Researcher: The target is a putative redox protein from Clostridia, annotated as a regulator of disulfide bond formation.

Target sequence: MRITVKHAGGMAFEGMGHSGESVKISSSTAVSEHLGASPMELVLMGVAGCSGIDIVSILEKMRVNYEKFEIYVDGQRAEEHPKVFTDIQVVYQFWGNDLPEEKISRAIELSFNKYCSVIHTVNKVAQVSYKYEVHSQNS

Starting minibinder: SLRARIRRLQRVLARLRDEFDGLKIPLGVNNRAAAKPGLSKKEQKRDARHRRWYLRSMAEVRANIGIVIRRIQAARRALQ

Structure prediction before any mutation:
Amino acid sequence: MRITVKHAGGMAFEGMGHSGESVKISSSTAVSEHLGASPMELVLMGVAGCSGIDIVSILEKMRVNYEKFEIYVDGQRAEEHPKVFTDIQVVYQFWGNDLPEEKISRAIELSFNKYCSVIHTVNKVAQVSYKYEVHSQNS
Amino acid sequence: SLRARIRRLQRVLARLRDEFDGLKIPLGVNNRAAAKPGLSKKEQKRDARHRRWYLRSMAEVRANIGIVIRRIQAARRALQ
Repeated sequence: MRITVKHAGGMAFEGMGHSGESVKISSSTAVSEHLGASPMELVLMGVAGCSGIDIVSILEKMRVNYEKFEIYVDGQRAEEHPKVFTDIQVVYQFWGNDLPEEKISRAIELSFNKYCSVIHTVNKVAQVSYKYEVHSQNS
Repeated sequence: SLRARIRRLQRVLARLRDEFDGLKIPLGVNNRAAAKPGLSKKEQKRDARHRRWYLRSMAEVRANIGIVIRRIQAARRALQ
């Protein structure tokens, strides 16, 4: 796996992955009109994206249909430099009709505990935990 | 210019308001989970630590919102 990151002036950078799509990267204090995600935000987006893709794939195999799926990720950082993540909280939320909570819970468990390589990469240095809620309209 | 500064501050304000509202969601989920019976002492301590962090984070964002509002007001007064 290889990526390229190029300086784009000021505190801005542009990353390029295998797909050819670019990601804008900037400091959290940047004030330019071309703001991107901060480096630490990209780590949290990796946690959400990696586990989210696993969960979607597993739920497709389980034939679970949902209307909406959202992931909230929050990280606590050490006070002293290099201010690494110490605690990361992930919240998975599903909305839909007649949602099978046991299957959704199982899909999340499989991703979080087995398949998500990003979670297992970052959990060497941070405590990573999750919660979930299923908002089901039952017929 | 002062008008350009006001527009930039307005964009910062909108982002801060979105951040504040966004923190309400995981805070709510955390609080509902913490209210359930049968939690271990470790789970109780974790959920309490997370609650304090969400509340502190929201307080910091709210303080920054106040600062940005005052800067917008000062810049508007300077245009008069």

Every structure and effect on binding here is a model's prediction, with no assay behind it.

Does predicted binding survive H50E in the binder intact?

Modeller: No, it weakens sharply, so the starting design stays. The binder's His50 hydrogen-bonds to the target's Asp87 and Gln89, whereas the glutamate variant has no reliable placement on the target. A negative charge beside Asp87 is probably repelled.

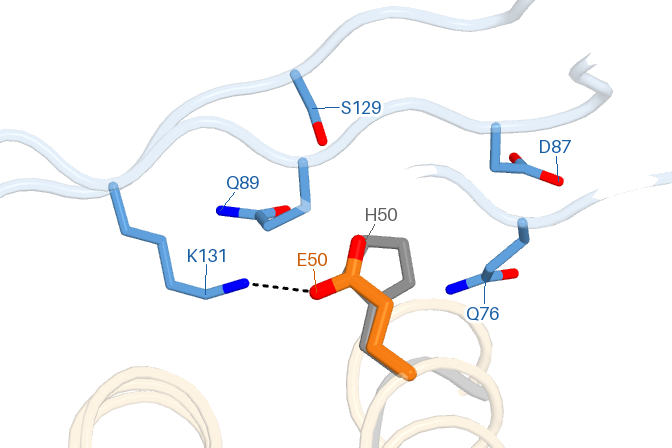
H50E near the target's Asp87 and Gln89, with the old side chain gray, the new one orange and target residues blue. Only one of the repeated predictions is pictured each time, with dashes for its possible hydrogen bonds; only those that persist from model to model count as bonds in the text.

Researcher: Is the R8Y+V29E+R49T+Y54I variant a weaker or stronger predicted partner?

Modeller: Much weaker, it appears, and it is dropped. The binder's Val29 originally rests against the target's Val91, Lys131 and Glu133, its Arg49 pairs with Asp87, and its Tyr54 lies on Asp74; Arg8 has no lasting contact. The variant's docking is uncertain, and no single substitution can be blamed.

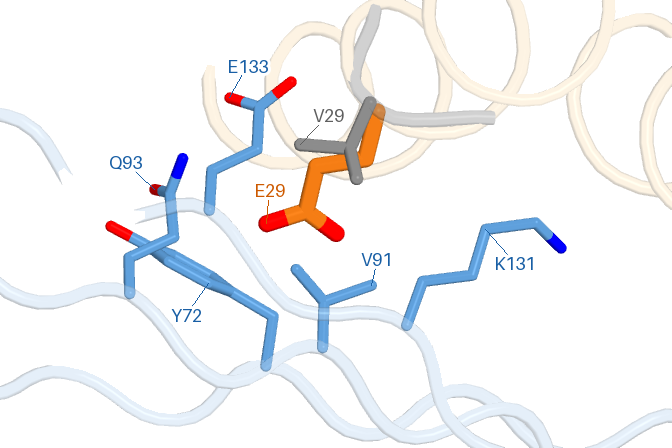
V29E, laid onto the earlier design's pose, near the target's Val91, Lys131 and Glu133.

Researcher: Could you tell me whether H50W loses or gains predicted affinity?

Modeller: It gains a great deal and becomes the best design so far. Tryptophan gives up histidine's hydrogen bonds but spreads across the target's Asp74 to Gln76 and Asp87 to Gln89. Its broad ring likely covers these strands better. The binder's Asn30 and Tyr54 also gain hydrogen bonds to the target's Gln89, though Asn30 loses one to Lys131.

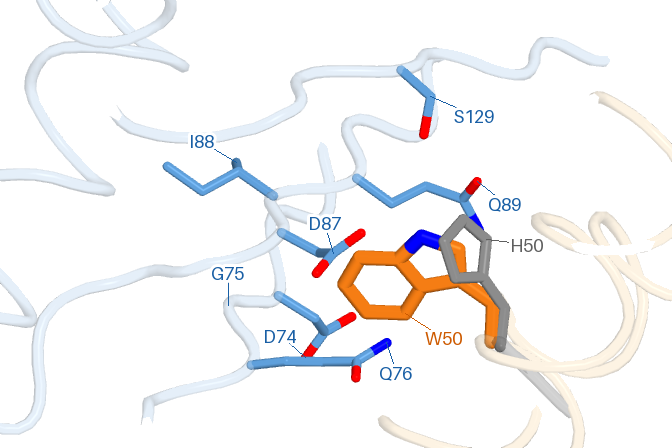
H50W among the target's Asp74 to Gln76 and Asp87 to Gln89.

Researcher: With L23V+R32H+A33Q+D47P, would you expect a stronger or weaker binder?

Modeller: Far weaker in the model, with no dependable pose, so we leave it. Beforehand, the binder's Arg32 and Asp47 form salt bridges with the target's Glu133 and Lys131, Ala33 touches Lys131, and Leu23 grazes Asp74. Losing those charge pairs could matter, as could a proline disrupting the second helix.

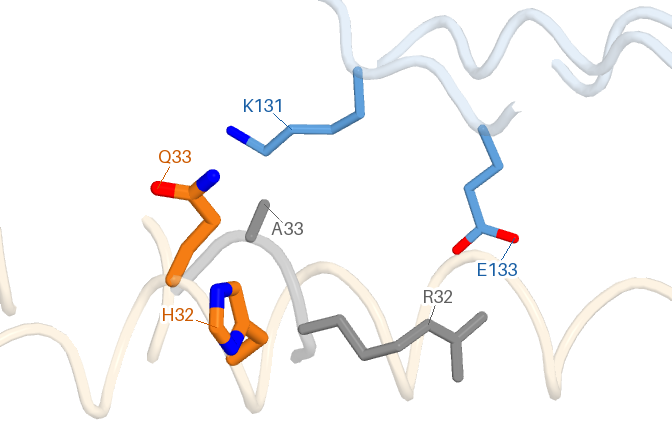
A33Q and R32H beside the target's Lys131 and Glu133.

Researcher: Is Y54S harmful or helpful to the modelled complex?

Modeller: Very harmful, so Tyr54 stays. This binder tyrosine lies against the target's Asp74 and hydrogen-bonds to Gln89. Serine keeps a hydroxyl but makes no stable contact, presumably because it cannot reach.

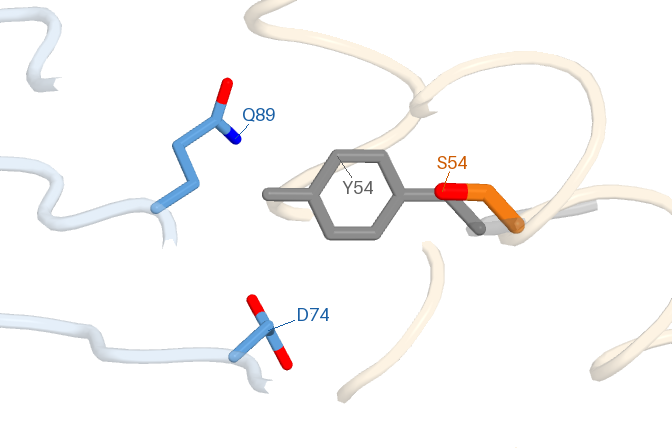
Y54S near the target's Asp74 and Gln89.

Researcher: Does P26M+A33S push the predicted affinity up or down?

Modeller: Down, and the pair is set aside. The binder's Met26 adds the target's Asp74 to proline's contacts with Tyr72 and Val91, and its Ser33 gains a hydrogen bond to Lys131. The binder's Asn30 loses its bond to Gln89, but the contacts don't clearly explain the decline.

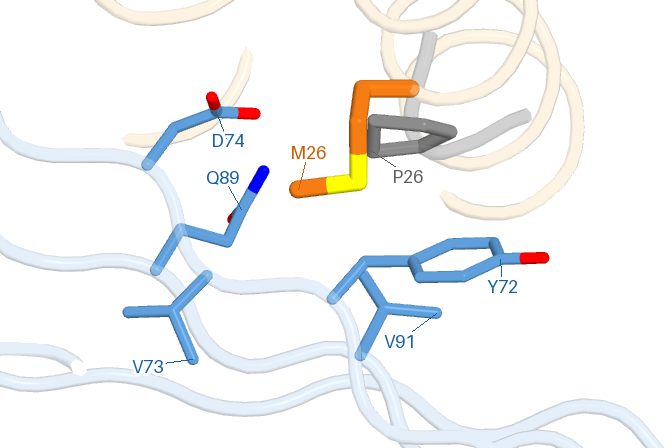
P26M beside the target's Tyr72, Asp74 and Val91.

Researcher: Does modelled binding hold up with W50N?

Modeller: No, it falls steeply, and Trp50 is kept. Asparagine hydrogen-bonds to the target's Gln76 but abandons the tryptophan's wide footprint. That suggests coverage matters more here than polar bonding.

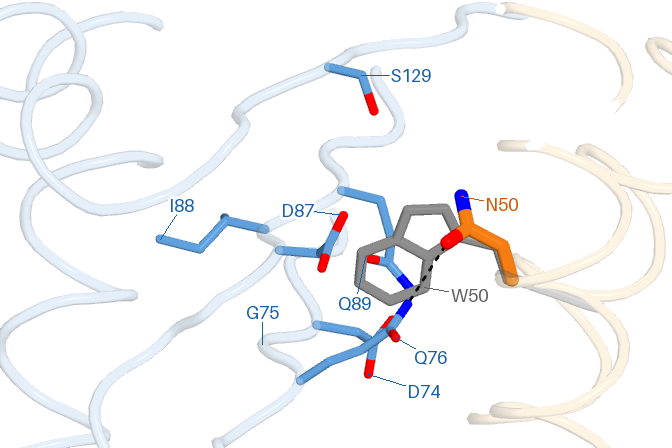
W50N near the target's Gln76, Asp87 and Gln89.

Researcher: Is the V12I variant a weaker or stronger partner in the predictions?

Modeller: Apparently neither, so Val12 remains. In this design, neither side chain touches the target consistently, and the two are chemically alike.

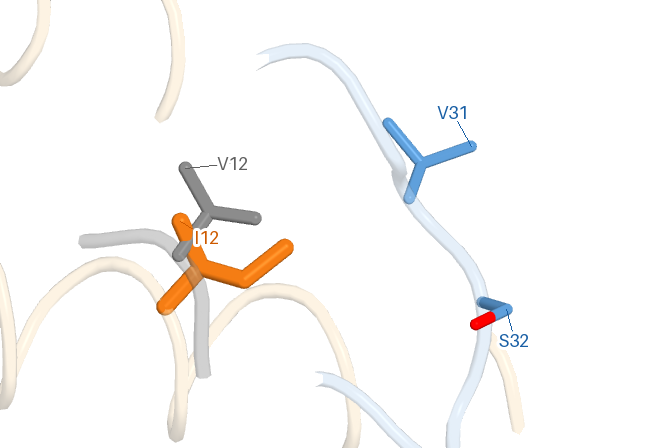
V12I near the target's Val31 and Ser32.

Researcher: Does G22S+W53H lose or gain computed affinity?

Modeller: It gains, giving a new best design so far. The binder's His53 keeps tryptophan's contacts with the target's Asp74 and Gln76 and adds a hydrogen bond to Asp74. Its Ser22, like the glycine, only brushes Tyr72. Farther away, the binder's Val12 and Arg15 now engage the target's loop from Ala30 to His34. The new bonding may help, though neither substitution is tried alone.

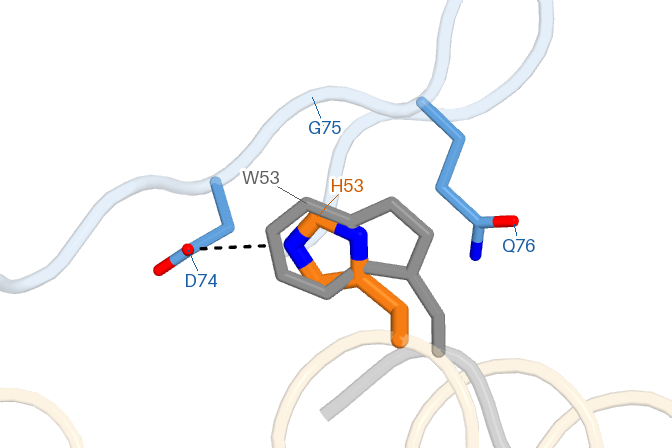
W53H beside the target's Asp74, Gly75 and Gln76.

Researcher: Would you call V29E+R46W a stronger or weaker predicted binder?

Modeller: Much weaker, and it is discarded. The binder's Val29 sits against the target's Val91 and Glu133, and its Arg46 touches Ser129 near the like-charged Lys131. The variant finds no convincing pose. Glutamate may suit neither greasy Val91 nor acidic Glu133, but both V29E variants carry other changes.

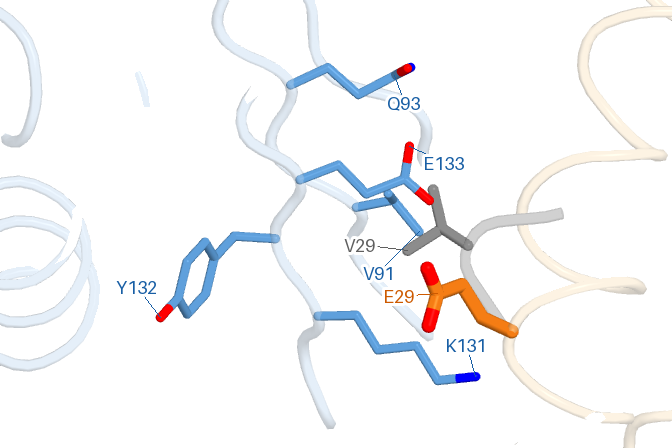
V29E near the target's Val91, Lys131 and Glu133.

Researcher: Is L16A expected to harm or help the complex?

Modeller: It is predicted to harm it, so Leu16 stays. The leucine only skims the target's Ala30, yet with alanine that touch disappears and the binder's Val12 loses contact with the target's Val31, Ser32 and Glu33. Leu16 may help hold this region against the loop.

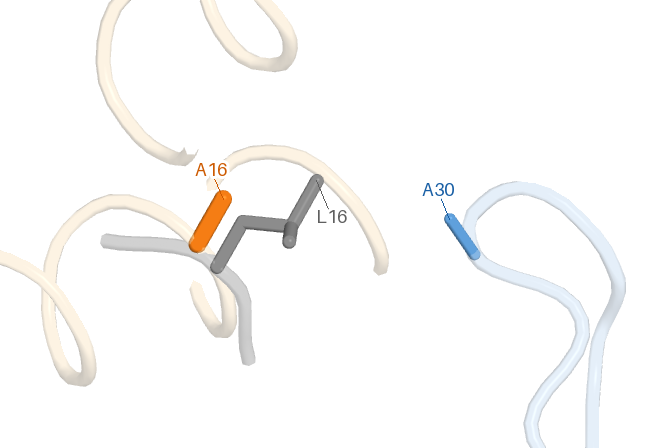
L16A near the target's Ala30.

Researcher: What is your opinion on F20Y: predicted affinity up or down?

Modeller: Neither direction, it seems, and Phe20 is retained. Neither ring has a persistent contact with the target, so the added hydroxyl probably has nothing there to bind.

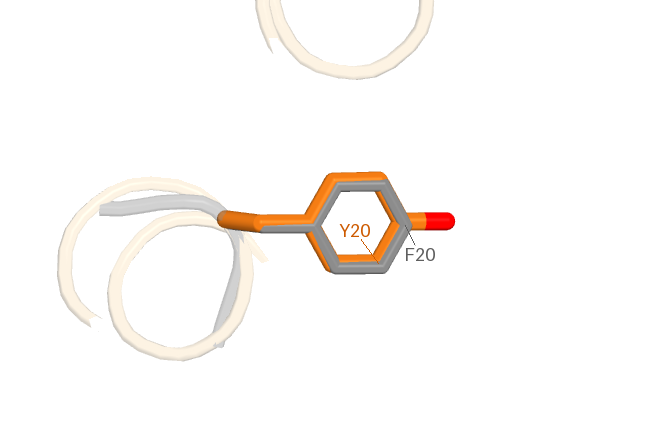
F20Y, with no target residue close enough to be drawn.

Researcher: Does predicted binding survive D18R+L23A+P26M+D47N intact?

Modeller: Yes, and it improves, making this the best design so far. The binder's Met26 extends proline's contacts with the target's Tyr72 and Val91 to Val73 and Asp74, and its Ser22 settles against Tyr72. Asn47 replaces the binder's salt bridge to the target's Lys131 with a hydrogen bond. Ala23 loses leucine's faint touch on Asp74, and position 18 stays clear of the target. Methionine's reach may contribute, but P26M also appears in the earlier, poorer pair, so it cannot simply take the credit.

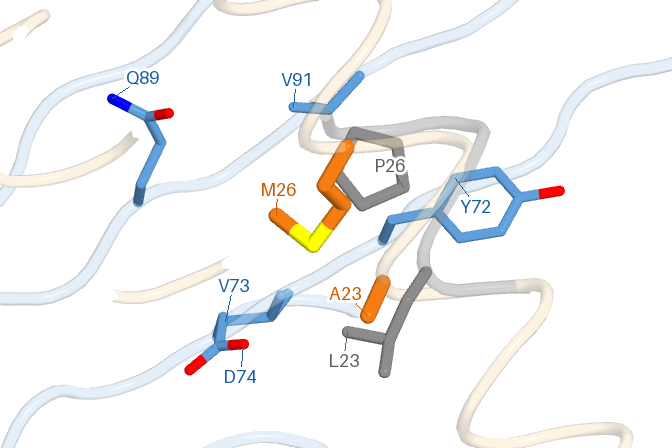
P26M and L23A near the target's Tyr72, Val73, Asp74 and Val91.

Researcher: Does A33Y make a weaker or stronger modelled partner?

Modeller: Apparently neither, so Ala33 stays. Tyrosine still touches the target's Lys131 and adds a hydrogen bond to the backbone of its Tyr132. Meanwhile the binder's Tyr54 loses its bond to Gln89, so gain and loss may cancel.

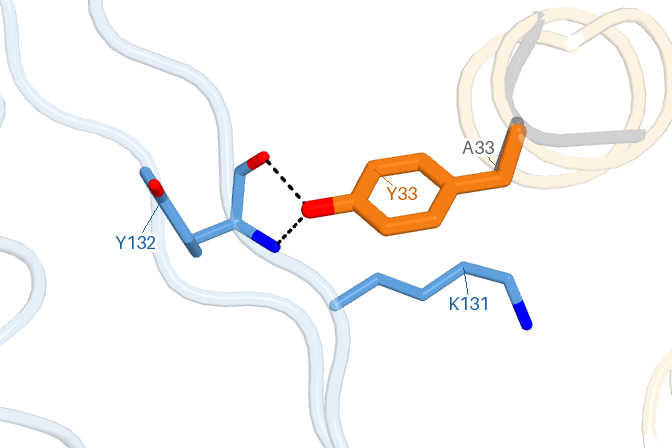
A33Y beside the target's Lys131 and Tyr132.

Researcher: Does V68Y lose or gain predicted affinity against the best design so far?

Modeller: It loses affinity and is not kept. The binder's Val68 nestles against the target's Val31, which tyrosine hardly reaches. The binder's Arg11 also loses its salt bridge to the target's Glu33, and its Arg15 a hydrogen bond to the Ala30 backbone. The larger ring may unsettle the fit around this loop.

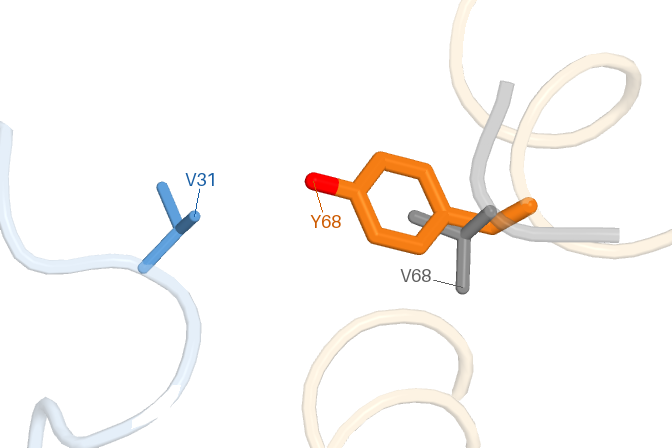
V68Y near the target's Val31.

Researcher: If V12D+L16R+V29I+R46Q were made, would the predicted binding be stronger or weaker?

Modeller: Far weaker, so none is carried forward. At the binder's positions 12 and 16, charged side chains lose the hydrophobic residues' contacts with the target's loop, and Arg11 and Arg15 lose their bonds there too. The binder's Ile29 adds a contact with the target's Gln93, while Gln46 loosens from Ser129. Release of the loop is a plausible cause, though no substitution is isolated.

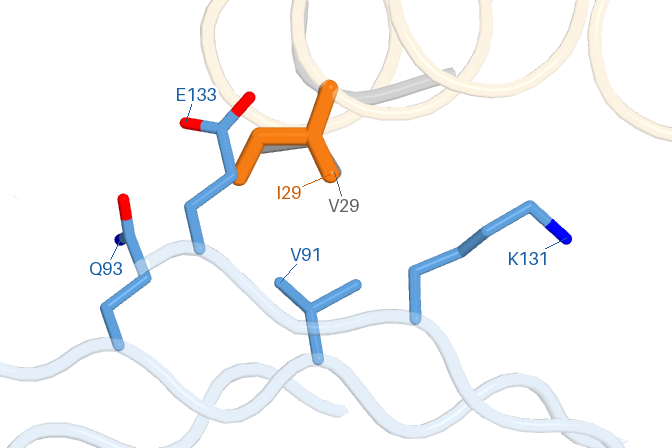
V29I near the target's Val91, Gln93, Lys131 and Glu133.

Researcher: Is N64Y harmful or helpful to the predicted complex?

Modeller: Harmful, so Asn64 remains. The asparagine lies against the target's Val31, while tyrosine makes no lasting contact. The binder's Val12 and Arg15 also lose part of their hold on the loop. As at position 68, a bulky ring seems a poor fit.

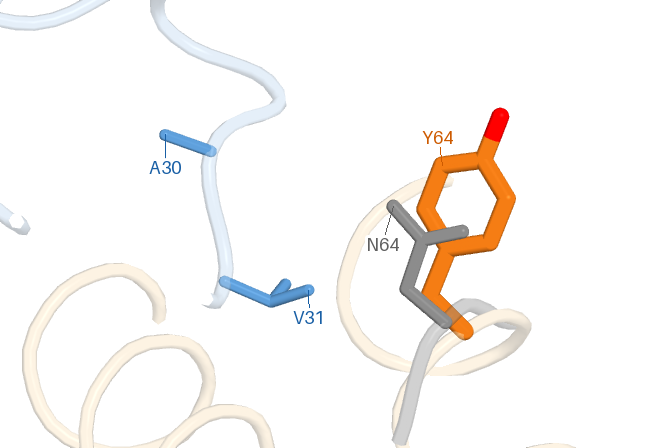
N64Y near the target's Ala30 and Val31.

Researcher: Which design is best overall?

Modeller: The one combining H50W, G22S+W53H and D18R+L23A+P26M+D47N. It is predicted to bind far better than the start, and its interface is modelled with confidence.

Final sequence: SLRARIRRLQRVLARLRREFDSAKIMLGVNNRAAAKPGLSKKEQKRNARWRRHYLRSMAEVRANIGIVIRRIQAARRALQ

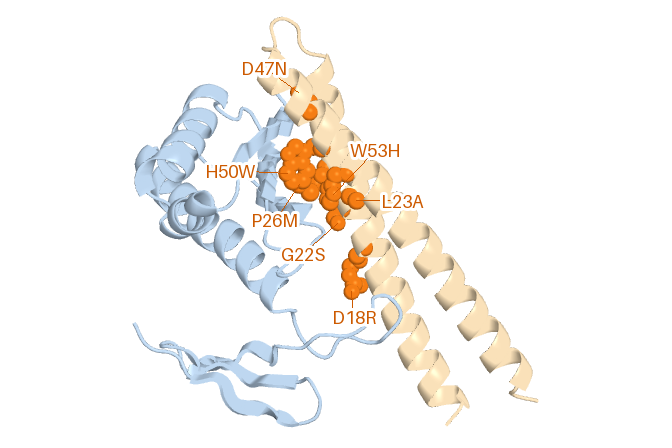
The final complex, with the target pale blue, the binder pale orange and side chains that differ from the start as orange spheres.

Researcher: What does this target want from a binder?

Modeller: The predictions favor broad coverage of its strands. The clearest preferences are tryptophan at binder position 50, spanning the target's Asp74, Gln76 and Asp87 to Gln89, and tyrosine at 54, reaching Asp74 and Gln89. The best design also has a hydrogen-bonding His53 by the target's Asp74, and hydrophobic Ile25, Met26 and Val29 over its Tyr72 and Val91. The binder's Arg32 and Arg49 pair with the target's Glu133 and Asp87, and Asn47 bonds to Lys131. Evidence for these is less direct, coming from contacts and combined substitutions.

At the target's Ala30 to His34 loop, the predictions favor keeping the binder's hydrophobic Val12 and Leu16, with Arg11 and Arg15 supplying polar bonds, and compact side chains at 64 and 68 against the target's Val31.

They argue against glutamate or asparagine at binder position 50, shrinking 54 or 16, and tyrosine at 64 or 68. More tentatively, they disfavor charges at 12, 16 and 29, and proline at 47.